# Editing a nanobody against a WGR domain-containing protein

The target is a WGR domain-containing protein from Lichenibacterium ramalinae.

Target sequence: MEHSPLGRQVTRAGVTVRVLIYRVPSEDLRWTLEIEDRLGGSTCWNRTFATAQEAYDVFEQHVRLEGIRSFTEPAARS

Starting nanobody, numbered sequentially along the chain: QVQLVESGGGLVQAGGSLRLSCAASGFTDPIKIEAWYRQAPGKEREWVAAINYSLGIIKYADSVKGRFTISRDNAKNTVYLQMNSLKPEDTAVYYCYVKSGTDYWGQGTQVTVSA

Modelled complex:
Amino acid sequence: MEHSPLGRQVTRAGVTVRVLIYRVPSEDLRWTLEIEDRLGGSTCWNRTFATAQEAYDVFEQHVRLEGIRSFTEPAARS
Amino acid sequence: QVQLVESGGGLVQAGGSLRLSCAASGFTDPIKIEAWYRQAPGKEREWVAAINYSLGIIKYADSVKGRFTISRDNAKNTVYLQMNSLKPEDTAVYYCYVKSGTDYWGQGTQVTVSA
């Protein structure tokens, strides 16, 4: 398993999540984006990305549009 | 008319696997979210796993991460929950949930995991 150095902990508005950007090169050269929230739950995109930078950019866009707190919510806003 | 039909529950030994199915029909609005919830005796209903189609994301609760997988067969309009490495703590009634215009719930299917 290979992890991108672009993956890191990110804090916005007092909320911290862990951004994981990784691949298993023997299976797929594309990157997976996963966010772990502080409660231990996870959010994964249901597609892969050609580059780790693309994956990170999608995370940042998600934060801009939905807010970082969206990761700690169940499935969707209730 | 909208129907959600759950199946696949049952009795299984710890360490075993089950696959739950939720067949959906009758929806006229786009499906935005499909999810599984569960409720153990004496506890509140809790979220387990979800697919959010608007955002293109899949979410898992901490307690099932790495053991359960949610997926969908578009041709059958059916959502699945593959449950591996089952523990007695997973014992609950499992409910299918769909958001499409409004919220829809299935009737629930019992999963019992024996030690």
């Amino acid at each position: 398993m290979e992890h991108s150095p672009l993956g890191r902990q990110v804090t916005r508005a007092g909320v911290t999540v862990r951004v994981l950007i990784y691949r298993v090169p023997s299976e797929d050269l594309r990157w997976t984006l996963e966010i772990e929230d502080r409660l231990g739950g996870s959010t994964c995109w249901n597609r892969t990305f050609a580059t780790a930078q693309e994956a990170y950019d999608v995370f940042e866009q998600h934060v801009r549009l939905e807010g970082i707190r969206s990761f700690t919510e169940p499935a969707a806003r209730s | 008319q909208v129907q959600l039909v759950e199946s696949g529950g049952g009795l299984v030994q710890a360490g075993g696997s089950l696959r739950l199915s939720c067949a959906a029909s009758g929806f006229t609005d786009p499906i935005k979210i499909e999810a599984w919830y569960r409720q153990a005796p004496g506890k509140e209903r809790e979220w387990v796993a979800a697919i959010n189609y608007s955002l293109g994301i899949i979410k898992y609760a901490d307690s099932v991460k790495g053991r359960f997988t949610i997926s969908r067969d578009n041709a059958k309009n059916t959502v699945y929950l593959q449950m591996n490495s089952l523990k007695p703590e997973d014992t609950a009634v499992y409910y299918c949930y769909v958001k499409s215009g409004t919220d829809y719930w299935g009737q629930g299917t019992q999963v019992t995991v024996s030690a």

All structures here are computer models, and every effect on binding is predicted from them rather than measured.

## The CDR1 and CDR2 contacts

How does the starting nanobody respond to Ile33Tyr in CDR1 together with Lys59Arg in CDR2?

Result: The pair is predicted to weaken binding, so the starting sequence remains the working design. Ile33 rests against target Ala75 and Ala76. Lys59 lies against target Thr43 and Ala75 and hydrogen-bonds to the backbone of Ser70, Phe71 and Glu73. Bulkier side chains may fit poorly here, but the variant cannot be placed reliably on the target, and neither edit can be singled out.

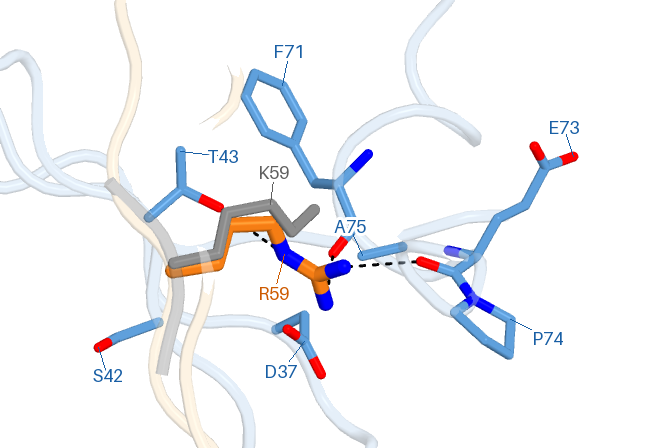
Lys59Arg near target Thr43, Phe71 and Glu73, with the old side chain gray, the new one orange and target residues blue. Dashes in these pictures mark polar contacts in a single prediction; only those that persist from model to model count as bonds in the text.

What does Leu55Arg, in CDR2, do on its own?

Result: Predicted binding weakens, and the edit is dropped. Leu55 leans on Glu66 in a target helix. Arginine could in principle pair with that acid, but no dependable bound structure emerges to show it.

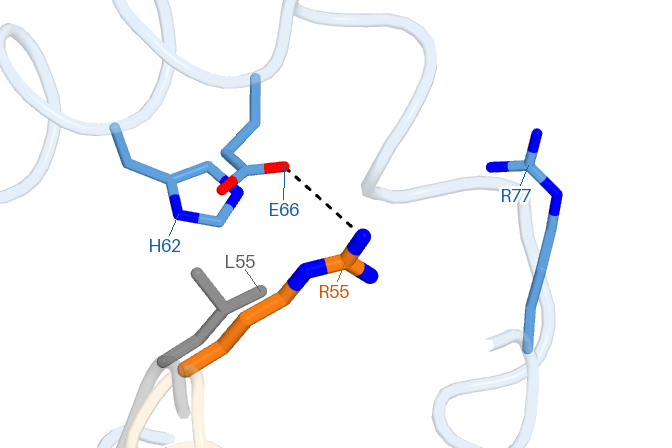
Leu55Arg beside target His62, Glu66 and Arg77.

What about Leu55Gln with Lys59His?

Result: This variant is also predicted to weaken binding and is set aside. Its position on the target is uncertain. Glutamine makes the contact with target Glu66 more polar, while histidine, shorter and mostly uncharged, may not reach the backbone oxygens that Lys59 uses.

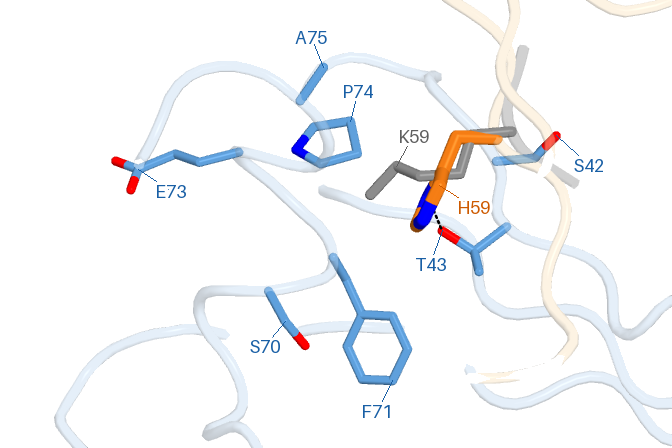
Lys59His near target Thr43, Ser70, Phe71 and Glu73.

How do Leu55Asp and Ile58Leu, both in CDR2, fare together?

Result: Weaker binding is predicted, leaving the working design unchanged. Ile58 bonds backbone to backbone with Cys44 in a target strand, which leucine could also do. Aspartate might be repelled by target Glu66, though the modelled complex is too uncertain to assign blame.

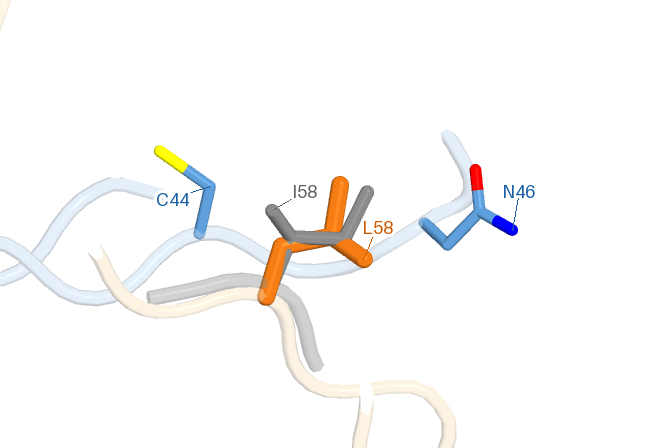
Ile58Leu beside target Cys44 and Asn46.

What follows from Ile33Met plus Leu55Thr?

Result: These edits are predicted to weaken binding and are not kept. Flexible methionine may sit less snugly on target Ala75 and Ala76, and short threonine may fall away from Glu66. No trustworthy placement is available to check either idea.

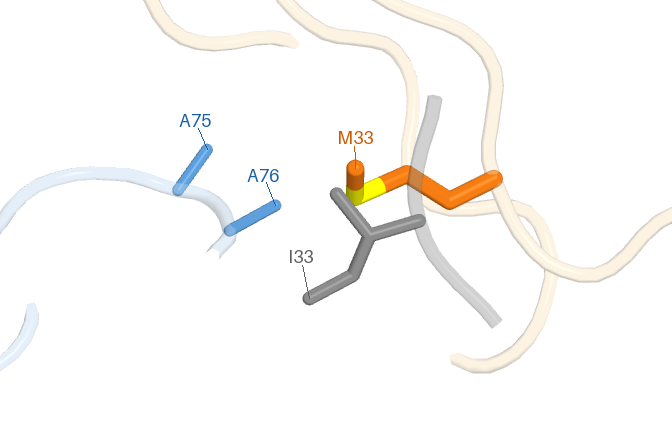
Ile33Met next to target Ala75 and Ala76.

How does Leu55Met combined with Lys59Phe compare?

Result: The prediction is again for weaker binding, and the starting sequence stays. Methionine resembles leucine, whereas phenylalanine cannot donate lysine's hydrogen bonds to the target backbone. That loss is a plausible cause, but the edits come together and the binding geometry is unresolved.

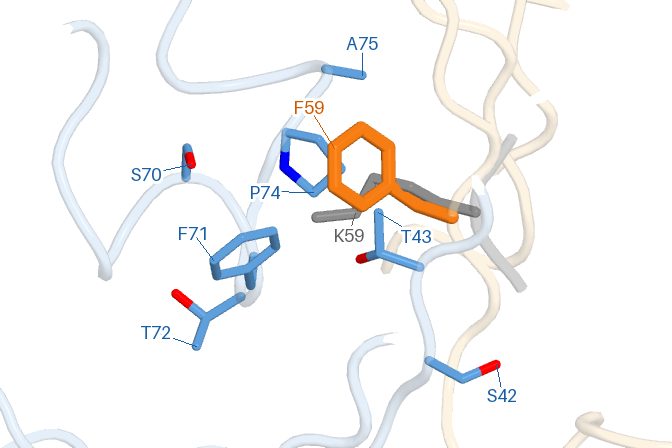
Lys59Phe among target Thr43, Ser70, Phe71 and Pro74.

What happens with Leu55Gly alone?

Result: It is predicted to weaken binding and is discarded. Glycine removes the side chain that meets target Glu66 and makes the loop more flexible. Either could matter, although the variant finds no convincing position on the target.

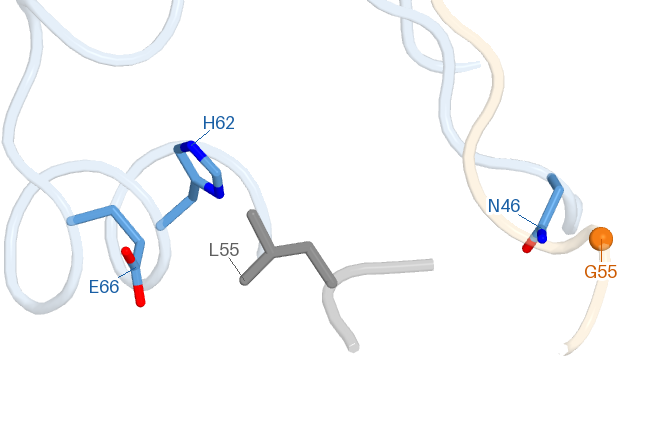
Leu55Gly, overlaid on the earlier design's pose, near target Asn46, His62 and Glu66.

## In and around the strand pairing

What is the effect of Lys32Asp in CDR1 with Ile58Thr in CDR2?

Result: The pair is predicted to strengthen binding and becomes the working design. Thr58 keeps the backbone bond to target Cys44 and adds a hydrogen bond to Asn46. Threonine is branched like isoleucine and suits a strand, but also offers a hydroxyl to a polar neighbour. Position 32 has no stable target contact before or after, yet its charge reversal may contribute too.

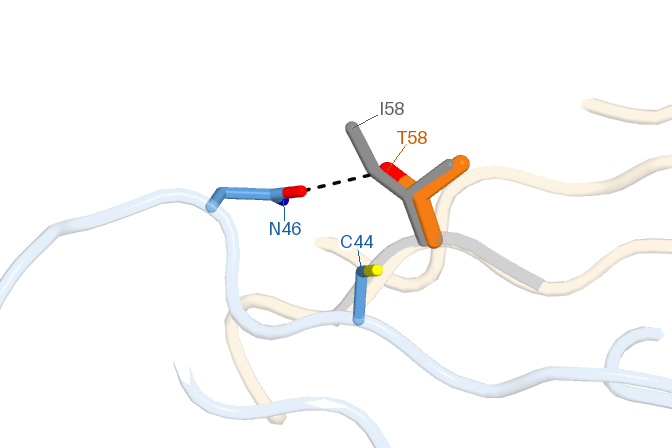
Ile58Thr alongside target Cys44 and Asn46.

On this background, what do the CDR2 edits Ile51Thr and Lys59Tyr do?

Result: They are predicted to weaken binding sharply, and neither is kept. Ile51 only grazes target Asn46, while Lys59 is closely bonded to the target backbone. A bulky ring probably cannot reproduce those bonds, though Thr51 could also disturb the loop. The model cannot settle on a bound arrangement.

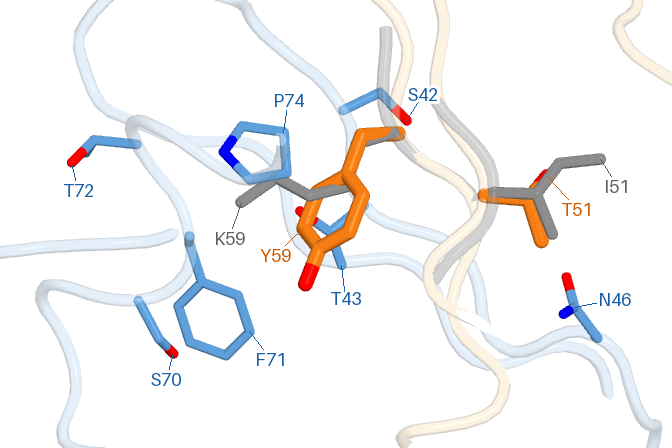
Lys59Tyr and Ile51Thr with target Thr43, Asn46, Ser70 and Phe71.

What if Thr58Ile is paired with Asp103Ser in CDR3?

Result: A large weakening of binding is predicted, so Thr58 and Asp103 stay. Isoleucine lacks the hydroxyl for bonding to target Asn46, and serine removes a negative charge that lightly brushes target Arg77 and Ser78. Both losses could count, but no reliable complex is obtained.

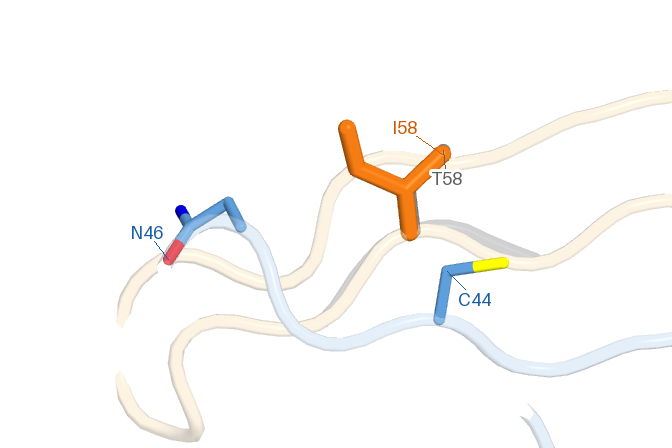
Thr58Ile beside target Cys44 and Asn46.

## CDR2 and the target helix

With Asp32 and Thr58 in place, how does Leu55Arg fare?

Result: It is predicted to weaken binding, and Leu55 is retained. Arg55 forms a salt bridge with target Glu66 in place of leucine's packing. The charge pair may not repay that lost packing and the cost of shedding water.

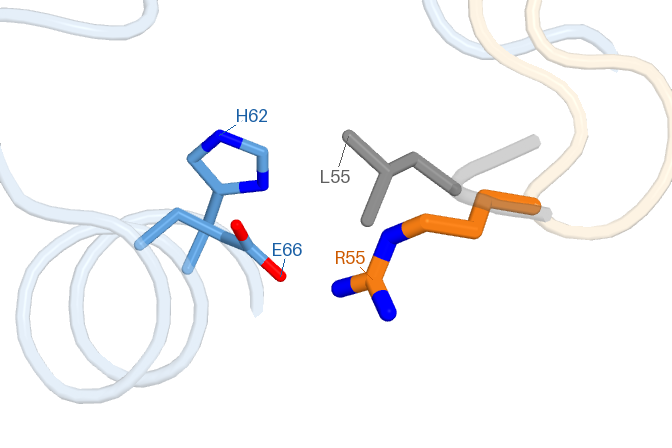
Leu55Arg near target His62 and Glu66.

What does Asn52Asp in CDR2 change?

Result: Predicted binding strengthens, and Asp52 joins the working design. Both side chains make only glancing contact with target Asn46 and Ala75, but nanobody Lys59 gains a hydrogen bond to target Thr43. The benefit may be indirect, with the acid helping to position the loop or the lysine.

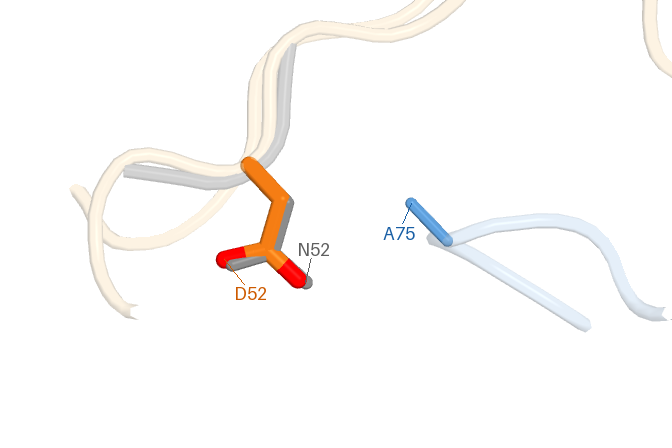
Asn52Asp close to target Ala75.

## CDR2, CDR3 and the target's tail

How does Leu55Arg perform alongside Thr102Gly in CDR3?

Result: The combination is predicted to weaken binding and is not adopted. Arg55 again bridges to target Glu66, but also comes close to target Arg77, where like charges may repel. Position 102 has no lasting target contact in either form.

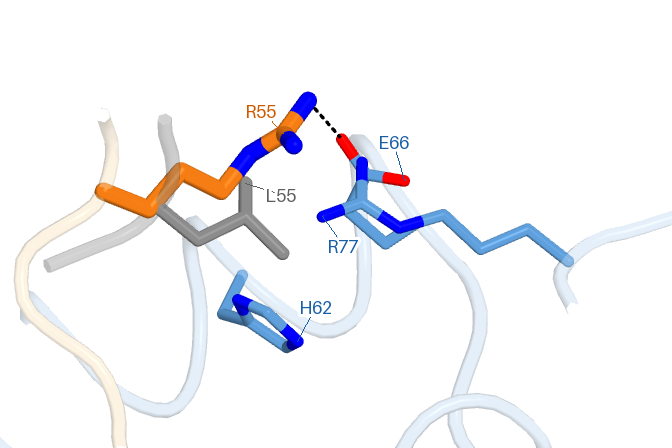
Leu55Arg with target His62, Glu66 and Arg77.

And Thr102Gly by itself?

Result: Predicted binding is essentially unchanged, and Thr102 stays. Glycine makes no steady contact either, and framework Lys65 loses its salt bridge to target Glu34 at little apparent cost. This points to Arg55 as the likelier liability in the previous variant.

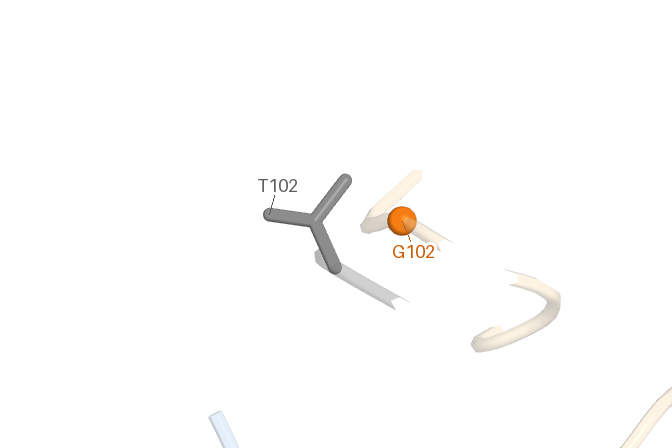
Thr102Gly, with no target residue near enough to draw.

Where does Ser54Thr in CDR2 leave the design?

Result: It is predicted to leave binding about the same and is not carried forward. Neither side chain engages the target consistently, so the extra methyl group probably has little to act on.

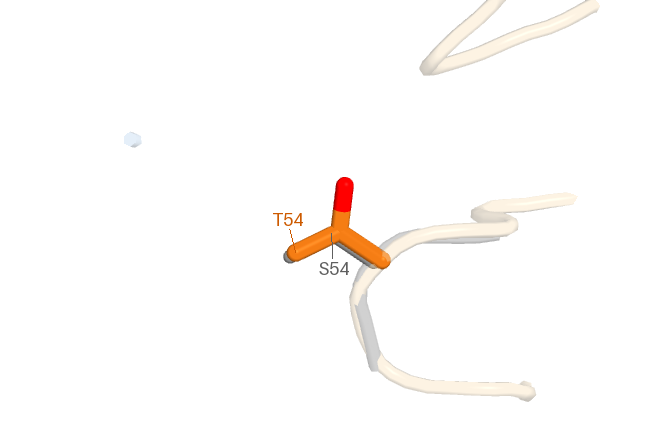
Ser54Thr, with no target residue within drawing range.

What comes of Leu55Arg together with Lys99Thr in CDR3?

Result: This pair is predicted to strengthen binding, and both edits enter the working design. Arg55 now packs against target Glu66 as well as forming the salt bridge, and it hydrogen-bonds to the backbone of target Ala76. Lys99 has no steady target contact, whereas Thr99 packs against target Arg77. That arginine also gains packing from nanobody Ile33 and a salt bridge from Asp103, while the bridge from Lys65 to target Glu34 is lost.

Removing lysine's positive charge may let target Arg77 settle against CDR3, leaving room for Arg55. That would fit the poorer showing of Arg55 whenever Lys99 is present. Lys99Thr is never tested alone, however, so the gain belongs to the pair.

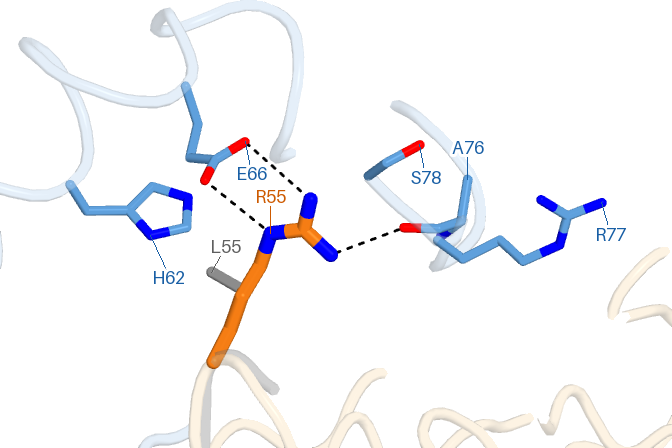
Leu55Arg among target Glu66, Ala76 and Arg77.

What do Thr58Ala in CDR2 and Gly101Pro in CDR3 do together?

Result: They are predicted to weaken binding, so the working design stands. Ala58 keeps the backbone pairing with target Cys44 but loses the bond to Asn46, and Lys59 loses its bonds to target Thr43 and the Phe71 backbone. Pro101 gains a backbone hydrogen bond to target Arg77, which Gly101 only skims. The losses seem to outweigh this gain, though either edit could cause the decline.

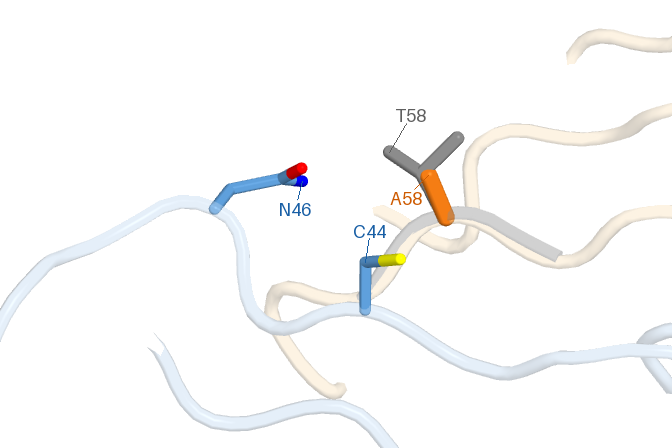
Thr58Ala next to target Cys44 and Asn46.

## What the target wants

The best design carries Lys32Asp, Asn52Asp, Leu55Arg, Ile58Thr and Lys99Thr. It has a confidently modelled interface and is predicted to bind far more strongly than the starting nanobody.

Final sequence: QVQLVESGGGLVQAGGSLRLSCAASGFTDPIDIEAWYRQAPGKEREWVAAIDYSRGITKYADSVKGRFTISRDNAKNTVYLQMNSLKPEDTAVYYCYVTSGTDYWGQGTQVTVSA

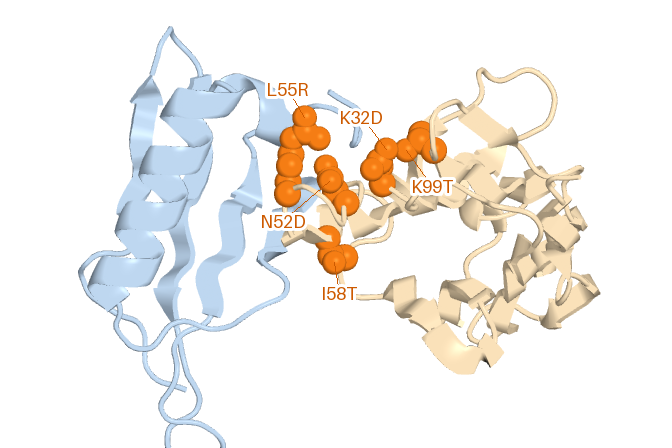
The whole final complex, with the target pale blue, the nanobody pale orange and the side chains that differ from the start as orange spheres.

The predictions favor a binder that runs along the target's strand. Nanobody Gly56, Thr58 and Tyr60 pair through their backbones with target Asn46, Cys44 and Ser42, while Ile57 packs against target Thr43 and Trp45. Threonine is preferred at 58, probably because its hydroxyl reaches Asn46. Lysine is preferred at 59, where it bonds to target Thr43 and the backbone of Ser70, Phe71 and Glu73. Framework Lys65 adds a salt bridge to target Glu36, and Asp62 rests against target Leu39 and Gly40.

At the target's tail, the models favor nonpolar packing from Trp47 on Pro74 and from Ile33 on Ala75 through Arg77. Target Arg77 is well accommodated by a small neutral residue at binder position 99 and an acid at 103. Arginine at 55 suits target Glu66, but is favored only in the company of Thr99. Aspartate at 52 appears to help indirectly, while the contribution of Asp32 is unresolved.

The predictions argue against combining Arg55 with Lys99, shrinking position 55 to glycine, or removing the hydroxyl at 58. Replacing Lys59 or Ile33 also looks unfavorable, although those edits and the ones at 58 are only tested in pairs. The edits tried at 54 and 102, which lack steady target contacts, offer no predicted gain.